# Nanobody variants against a Bifidobacterium hydrolase

The target was a haloacid dehalogenase-like hydrolase from Bifidobacterium.

Target sequence: MARYDAVFFDLYGTLIDIRTDEWSQAAWEALRVALNDAGAGYADGDEAKRRFDEELAREMSGHEDDRWYEPEYIPVYQRMLAAHGVDADESTARAIGWVFRHSTTSLFRLYPGVLELLEALGKAGIRTVLVSNAQSSFTRPELALLGLDKALDRILISSEEGTRKPGPKLFELALRREGIDAKRAVMVGNDTTCDIAGAASAGIDGIYLHTEISPESDPDECPQALLSCKGADYGAVLDFVLGRD

Starting nanobody, numbered sequentially along the chain: EVQLVESGGGLVQPGGSLRLSCAASGRVTSNTPMAWYRQAPGKGRELVAGILWDDVIHYADSVKGRFTISRDNAKNTLYLQMNSLRPEDTAVYYCAAGDTYLDVMQGVFANDKDYWGQGTLVTVSS

Folding the sequences together gives this model.
């Protein structure tokens, strides 16, 4: 009766309504303060940003041929501290990353109906799997704060897996871990390239939600998706997945 | 708000040279990572060169030794010096700016936080 055994979800702009400003001087100053509280000696937010980008460039070194490589920021924060003689563990680096992320954020909430959708899918025996381009130090706290860590059956974050959408590897990993054929999964996302075309490259059907967070150039409807919705229409998603349309 | 305006494109013979400029304004600073991308007819955008500052630079293999990326922080302007031009270099060239070096280096699929210019056409033909 149901069309699929699993629904793969994008996060930002699909389940979470969020606004961040990573260009913010205040956010980079907050990162500097967090680093210095841990024992570094960065003079200002601009110096911290320069070092962050230097260390990020080092994380990218050796991966230039992997278009979809996604580094973890945790080692970046650790090296920023090591440059000032501080040997930081992972939990310290995660906390520093979270200070930065929190400082960038001006809106942060579930879209209405998300938890109800996830519960309805679970009651129908359909697995719910997050497939997100994200940084673990940002996203794990956010999932916990919104209860998504307990509501989803599986969570794949690109930085934890070393690979990002629209490359097929993250989708293929999700299929492998769920033990299902690509034809038995559907990707729900707000990005025609990263979500819909990315899922299609792994043989996975797409449902497109055109939200305020969708890329500016993305259309109202995605021809490559089996269903296109205006906004986060979880009723339409549920009906389609269950074959009730 | 970020604006990026490319200039310096044109028609050039194989073996010739061009210098592209990208005037940046708004939130772009000397700490802002920047790059040149290009898009040939019927193809996707590809990275040509990225720069964080004078000693943190990346070039695509196809342009190494022929192209030089640089920036003038006083003028807030990015440059691409293109020497020994080939017909394969024919493309629209785009300036990009992002919030992190990673975003700029992956620019074709970067999120909403990257900015692009309108492009300048380079044609390499006899």
């Amino acid at each position: 009766m149901a069309r699929y055994d699993a629904v793969f979800f994008d996060l930002y702009g699909t389940l979470i309504d969020i606004r961040t400003d990573e260009w913010s001087q205040a956010a980079w100053e907050a990162l500097r303060v967090a680093l210095n509280d841990a024992g570094a000696g960065y003079a200002d937010g601009d110096e911290a940003k320069r070092r962050f980008d230097e260390e990020l460039a080092r994380e990218m070194s050796g991966h230039e041929d992997d278009r979809w490589y996604e580094p973890e920021y945790i080692p970046v924060y650790q090296r920023m501290l090591a440059a000032h003689g501080v040997d930081a563990d992972e939990s310290t680096a995660r906390a520093i990353g979270w200070v930065f992320r929190h400082s960038t954020t001006s809106l942060f909430r579930l879209y209405p109906g998300v938890l109800e959708l996830l519960e309805a899918l679970g009651k129908a025996g359909i697995r719910t799997v997050l497939v997100s381009n994200a940084q673990s130090s940002f996203t794990r706290p956010e999932l916990a704060l919104l209860g998504l860590d307990k509501a989803l059956d599986r969570i794949l974050i690109s930085s934890e897996e070393g690979t990002r959408k629209p490359g097929p590897k993250l989708f293929e990993l999700a299929l492998r871990r769920e033990g299902i054929d690509a034809k038995r999964a559907v990707m729900v996302g707000n990005d025609t390239t990263c979500d819909i075309a990315g899922a299609a490259s792994a043989g996975i059907d797409g449902i497109y939600l055109h939200t305020e967070i969708s890329p500016e150039s993305d259309p109202d409807e995605c021809p490559q998706a089996l269903l296109s919705c205006k906004g986060a229409d979880y009723g339409a998603v549920l009906d389609f997945v269950l074959g009730r349309d | 708000e970020v604006q990026l305006v490319e200039s310096g494109g044109g028609l050039v013979q194989p073996g010739g040279s061009l210098r592209l400029s990208c005037a940046a304004s708004g939130r772009v600073t000397s700490n802002t990572p920047m790059a040149w991308y290009r898009q040939a007819p019927g193809k996707g955008r590809e990275l040509v060169a990225g720069i964080l500052w004078d000693d943190v630079i990346h070039y695509a293999d196809s342009v190494k030794g022929r192209f030089t990326i640089s920036r003038d922080n006083a003028k807030n302007t990015l440059y691409l010096q293109m020497n020994s031009l080939r017909p394969e270099d024919t493309a629209v060239y785009y300036c990009a700016a992002g919030d992190t070096y990673l975003d700029v280096m992956q620019g074709v699929f970067a999120n909403d936080k990257d900015y692009w210019g309108q492009g300048t056409l380079v044609t390499v033909s006899s």

All structures and binding effects described here were computed, not measured.

## CDR3 and CDR1

The first candidate combined Gly98Leu and Lys113His in CDR3, and the predicted verdict was a severely impaired binder. Gly98 had only grazed target Trp23, while Lys113 had made a salt bridge with target Glu22 and a backbone hydrogen bond to Trp23. The variant could not be placed reliably on the target. Crowding by leucine or loss of the positive charge could have been responsible, but the two were not separated.

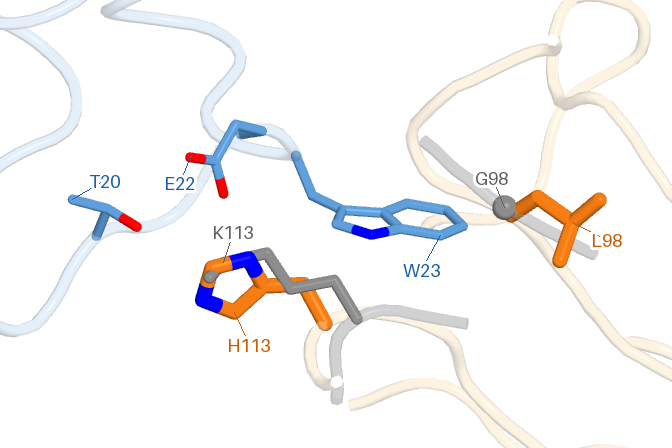
Gly98Leu and Lys113His are shown with target Thr20, Glu22 and Trp23, with old side chains in gray, new ones in orange and target residues in blue. These views use one predicted model apiece and draw its polar contacts as dashes; the text follows the consensus of the predictions, so the two can differ.

Predicted binding after Asn31Tyr in CDR1 was far worse than that of the running best, still the starting design. Asn31 had hydrogen-bonded to the backbone of target Asp46 and rested against target Arg50. No dependable model of the new complex emerged, so what the tyrosine did remained unclear.

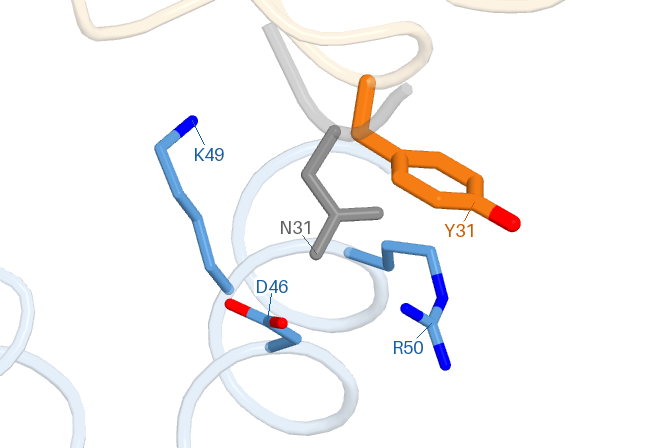
Asn31Tyr is shown beside target Asp46, Lys49 and Arg50.

For Thr100Met in CDR3, the computed consequence was a large loss of binding. Thr100 had lightly brushed target Phe52, Asp53, Leu56 and Tyr73. Such a mostly hydrophobic neighborhood might seem to suit methionine, but the longer side chain may not have fitted. The variant's placement was too uncertain to tell, and the starting design stayed.

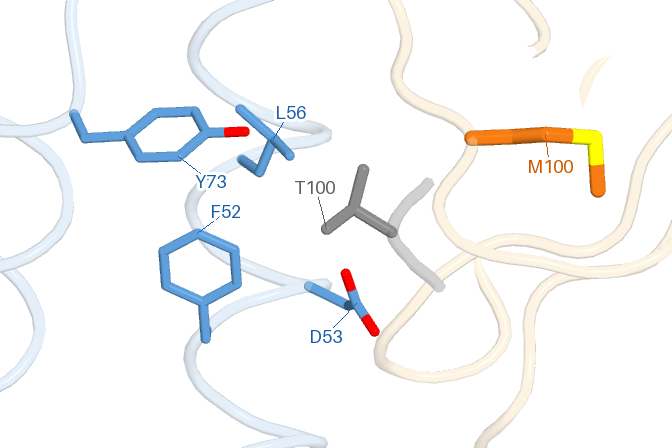
Thr100Met is laid onto the earlier design's pose, among target Phe52, Asp53, Leu56 and Tyr73.

With Tyr101Trp in place in CDR3, predicted binding rose, and this candidate became the running best. Both residues made a backbone hydrogen bond to target Asp53 and lay against target Ala57, so the contacts did not explain the gain. The larger indole ring may simply have covered this target helix more fully.

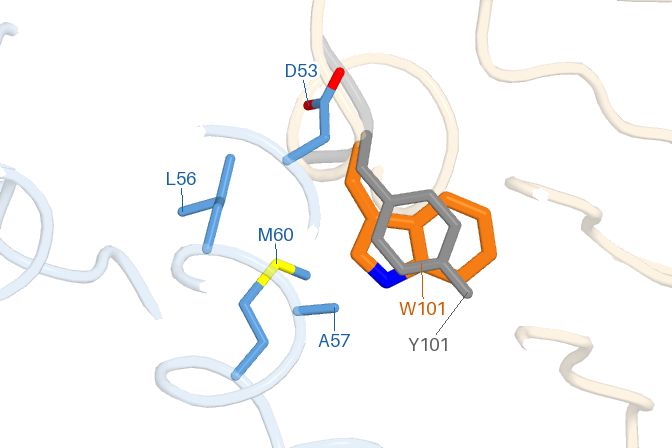
Tyr101Trp is shown with target Asp53, Leu56, Ala57 and Met60.

Next came Arg27Leu in CDR1, and the variant and the running best were expected to bind about equally. Leucine kept arginine's contact with target Trp23 but gave up its salt bridge to target Asp21, and binder Val2 lost touch with Trp23. That suggested the salt bridge added little, as is common for charge pairs exposed to water. Arg27 was retained.

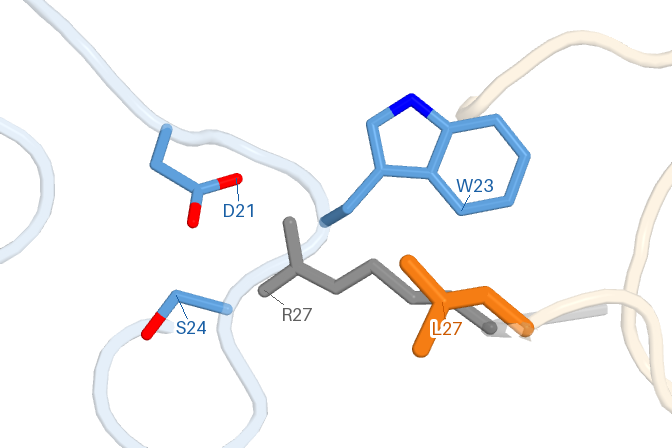
Arg27Leu is shown near target Asp21, Trp23 and Ser24.

The predicted verdict on Asp99Ser in CDR3 was a much improved binder. Asp99 had sat against target Glu22 and Trp23, with a backbone hydrogen bond to target Lys49. Serine preserved all of this and added a hydrogen bond to the backbone of Glu22. Replacing a carboxylate with a small neutral hydroxyl plausibly relieved repulsion from that glutamate.

Elsewhere, binder Asn31 gained hydrogen bonds to target Asp46 and Lys49, and binder Thr100 settled against target Trp28, although binder Val108 left target Trp68. Ser99 joined Trp101 in the running best.

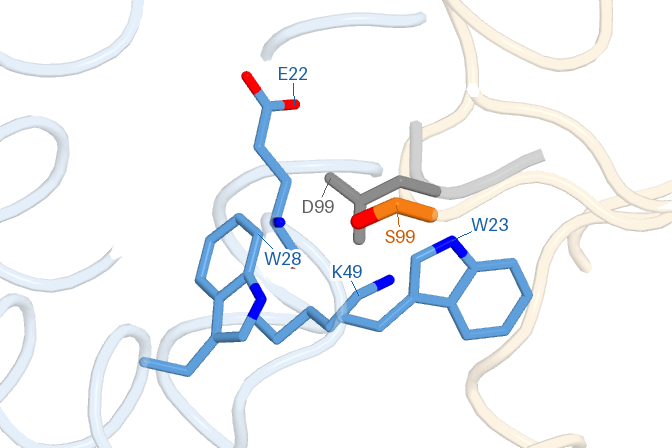
Asp99Ser is shown with target Glu22, Trp23, Trp28 and Lys49.

## CDR2 and CDR3

After Trp53Ser in CDR2 together with Leu102Tyr in CDR3, modelled binding was on par with that of the running best. Binder Trp53 had leaned on target Arg50, whereas serine found no lasting partner. Leu102 had occupied a hydrophobic patch formed by target Leu56, Met60, Pro71 and Tyr73. Tyrosine kept all but Tyr73 and hydrogen-bonded to target Glu70 and Arg164.

Binder Leu52 also reached target Glu54, while binder Met105 and Gln106 lost their packing against target Met60 and Arg164, respectively. The mutations may have offset each other, or both may have mattered little. Neither was carried forward.

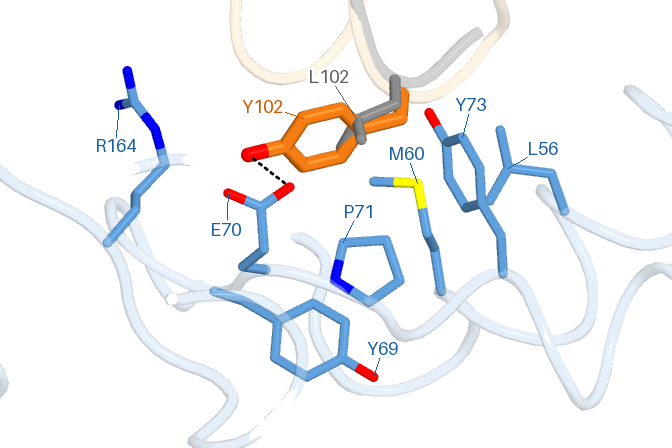
Leu102Tyr is shown among target Leu56, Met60, Glu70, Pro71, Tyr73 and Arg164.

The consequence of Gly98Ser, at the base of CDR3, was a loss in predicted binding. Serine skimmed target Trp23 just as glycine had, but binder Asn31 lost its hydrogen bond to the backbone of target Asp46. Glycine may have allowed a loop shape or close fit that even a small side chain disturbed, which would also agree with the result for the candidate containing Leu98. Gly98 stayed.

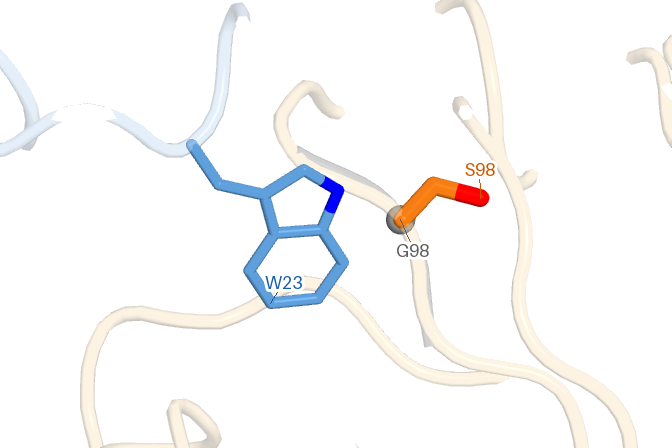
Gly98Ser is shown next to target Trp23.

With Trp53Asn in CDR2 and Asp114Val in CDR3 both in place, computed binding rose. Asn53 exchanged tryptophan's contact with target Arg50 for a hydrogen bond to target Glu54, and binder Leu52 came to rest against that glutamate too. Binder position 114 had no persistent target contact as either aspartate or valine.

An amide is a suitable hydrogen-bond donor for a carboxylate, and removing a negative charge could have helped near such an acidic surface. Neither mutation was tested alone, however, so the credit belonged to the pair, and both entered the running best.

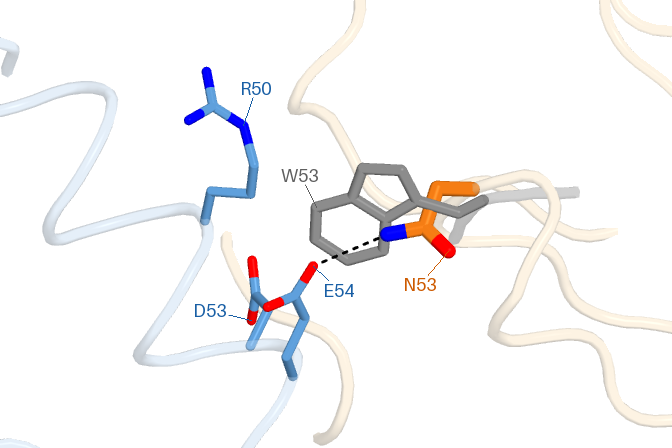
Trp53Asn is shown with target Arg50, Asp53 and Glu54.

Set against this new running best, the Leu102Phe variant was predicted to bind about the same. Like leucine, phenylalanine touched target Leu56, Met60 and Pro71, but it traded target Tyr73 for Glu70 and Arg164. Binder Gln106 lost its hydrogen bond to target Glu70. The ring apparently redistributed contacts without improving the overall fit, and Leu102 was kept.

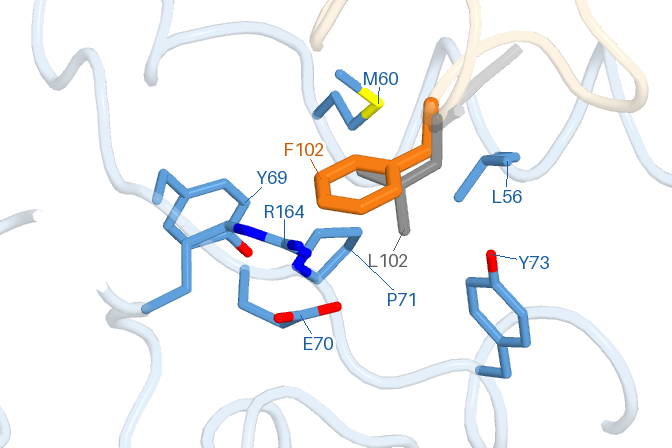
Leu102Phe is shown among target Leu56, Met60, Glu70, Pro71, Tyr73 and Arg164.

## The loops along the target's Asp46 to Met60 stretch

Asn31Tyr was then tried on the current running best, and the predicted verdict was an equivalent binder. Here Asn31 had hydrogen-bonded to target Arg50 and to the backbone of target Asp46. Tyrosine hydrogen-bonded to Asp46 and lay along target Asp46, Lys49 and Arg50, while binder Gln106 gained a hydrogen bond to target Arg164.

The same mutation had been heavily penalized in the starting design. Perhaps the mutations accepted since then had steadied the interface enough to accommodate the ring. It offered no advantage, though, and Asn31 remained.

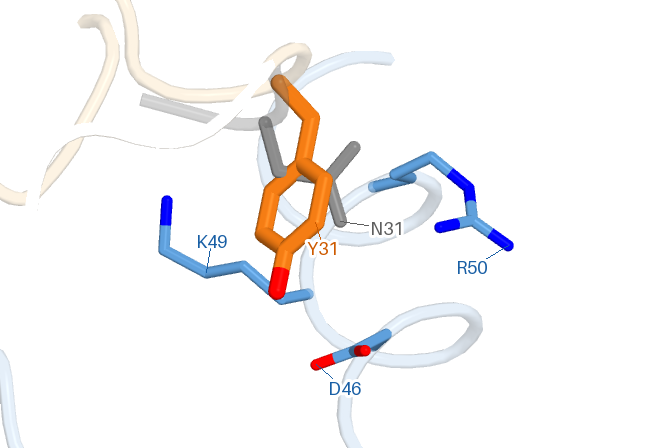
Asn31Tyr is shown with target Asp46, Lys49 and Arg50.

Expected binding after Asn53Phe in CDR2 was on par with that of the running best. Phenylalanine replaced the hydrogen bond to target Glu54 with packing against target Arg50 and Glu54. Binder Asn31 lost its bond to the target Asp46 backbone, and binder Leu52 lost contact with Glu54. Aromatic packing seemed able to make up for these losses, so the asparagine's hydrogen bond was probably not essential. Asn53 was retained.

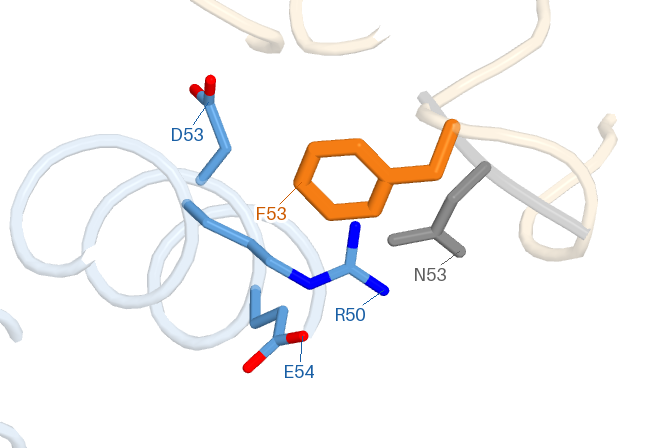
Asn53Phe is shown beside target Arg50, Asp53 and Glu54.

Leu102Tyr, this time alone, made no real difference to predicted complex formation. Tyrosine again kept target Leu56, Met60 and Pro71, gave up Tyr73 and hydrogen-bonded to target Glu70. Binder Gln106 lost its own bond to Glu70 and switched from packing against target Arg164 to hydrogen bonding with it, while binder Trp101 lost contact with target Leu56. The new hydroxyl appeared to take over a partner that a neighbor had already engaged, and the mutation was not kept.

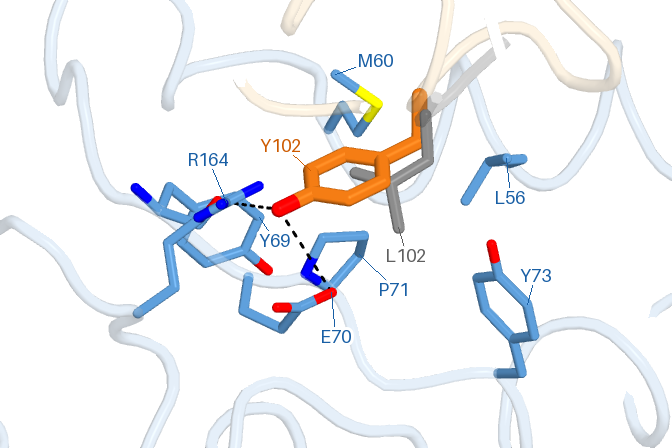
Leu102Tyr is shown with target Leu56, Met60, Glu70, Pro71, Tyr73 and Arg164.

With Asn31Asp in place in CDR1, modelled binding stayed level. Aspartate still rested against target Arg50 and formed a salt bridge with it, in place of asparagine's hydrogen bonds to Arg50 and the target Asp46 backbone. Binder Gln106 gained a hydrogen bond to target Arg164. The charge pair seemed to repay only what had been lost, and the running best was unchanged.

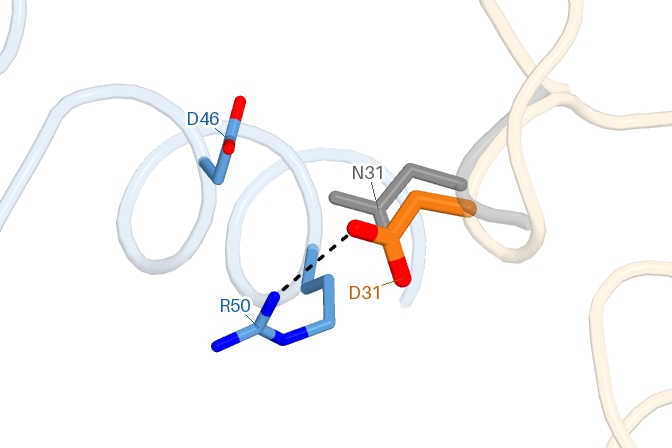
Asn31Asp is shown near target Asp46 and Arg50.

## The whole interface

The best design overall carried Trp53Asn, Asp99Ser, Tyr101Trp and Asp114Val. It was predicted to bind far better than the starting design, and its interface was modelled with confidence.

Final sequence: EVQLVESGGGLVQPGGSLRLSCAASGRVTSNTPMAWYRQAPGKGRELVAGILNDDVIHYADSVKGRFTISRDNAKNTLYLQMNSLRPEDTAVYYCAAGSTWLDVMQGVFANDKVYWGQGTLVTVSS

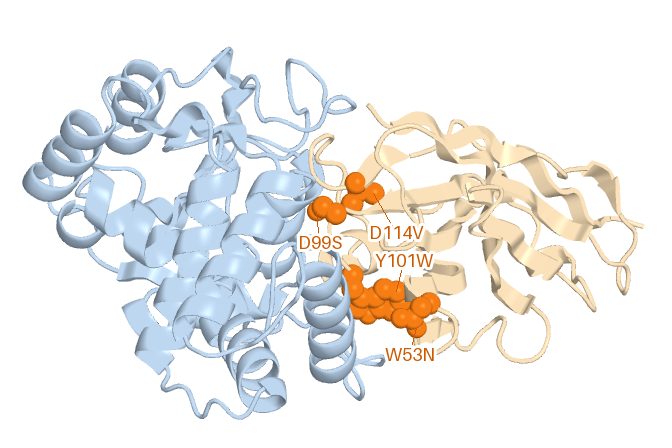
The whole final complex is shown with the target in pale blue, the binder in pale orange and the side chains that differ from the start as orange spheres.

The predictions favored a binder that engaged two main areas. Around target Trp23, binder Val2, Arg27, Thr32, Ser99 and Tyr115 supplied packing, while Asp112 and Lys113 made backbone hydrogen bonds. The clearest preference there was for small, neutral serine over aspartate at binder position 99, beside target Glu22.

Along the target helix bearing Asp53, Leu56, Ala57 and Met60, the predictions favored the broad ring of tryptophan at binder position 101. Leucine sufficed at 102, where aromatic replacements added nothing. Binder position 53 accepted asparagine or phenylalanine, both assessed alongside Val114. Position 31 accepted asparagine, aspartate or tyrosine in the final background, although tyrosine had fared badly in the starting one.

The predictions argued against an acid at binder position 99, against replacing Gly98 and, at least in the starting background, against methionine in place of Thr100. They also gave little reason to chase salt bridges at positions 27 and 31, where losing or gaining one left computed binding about the same.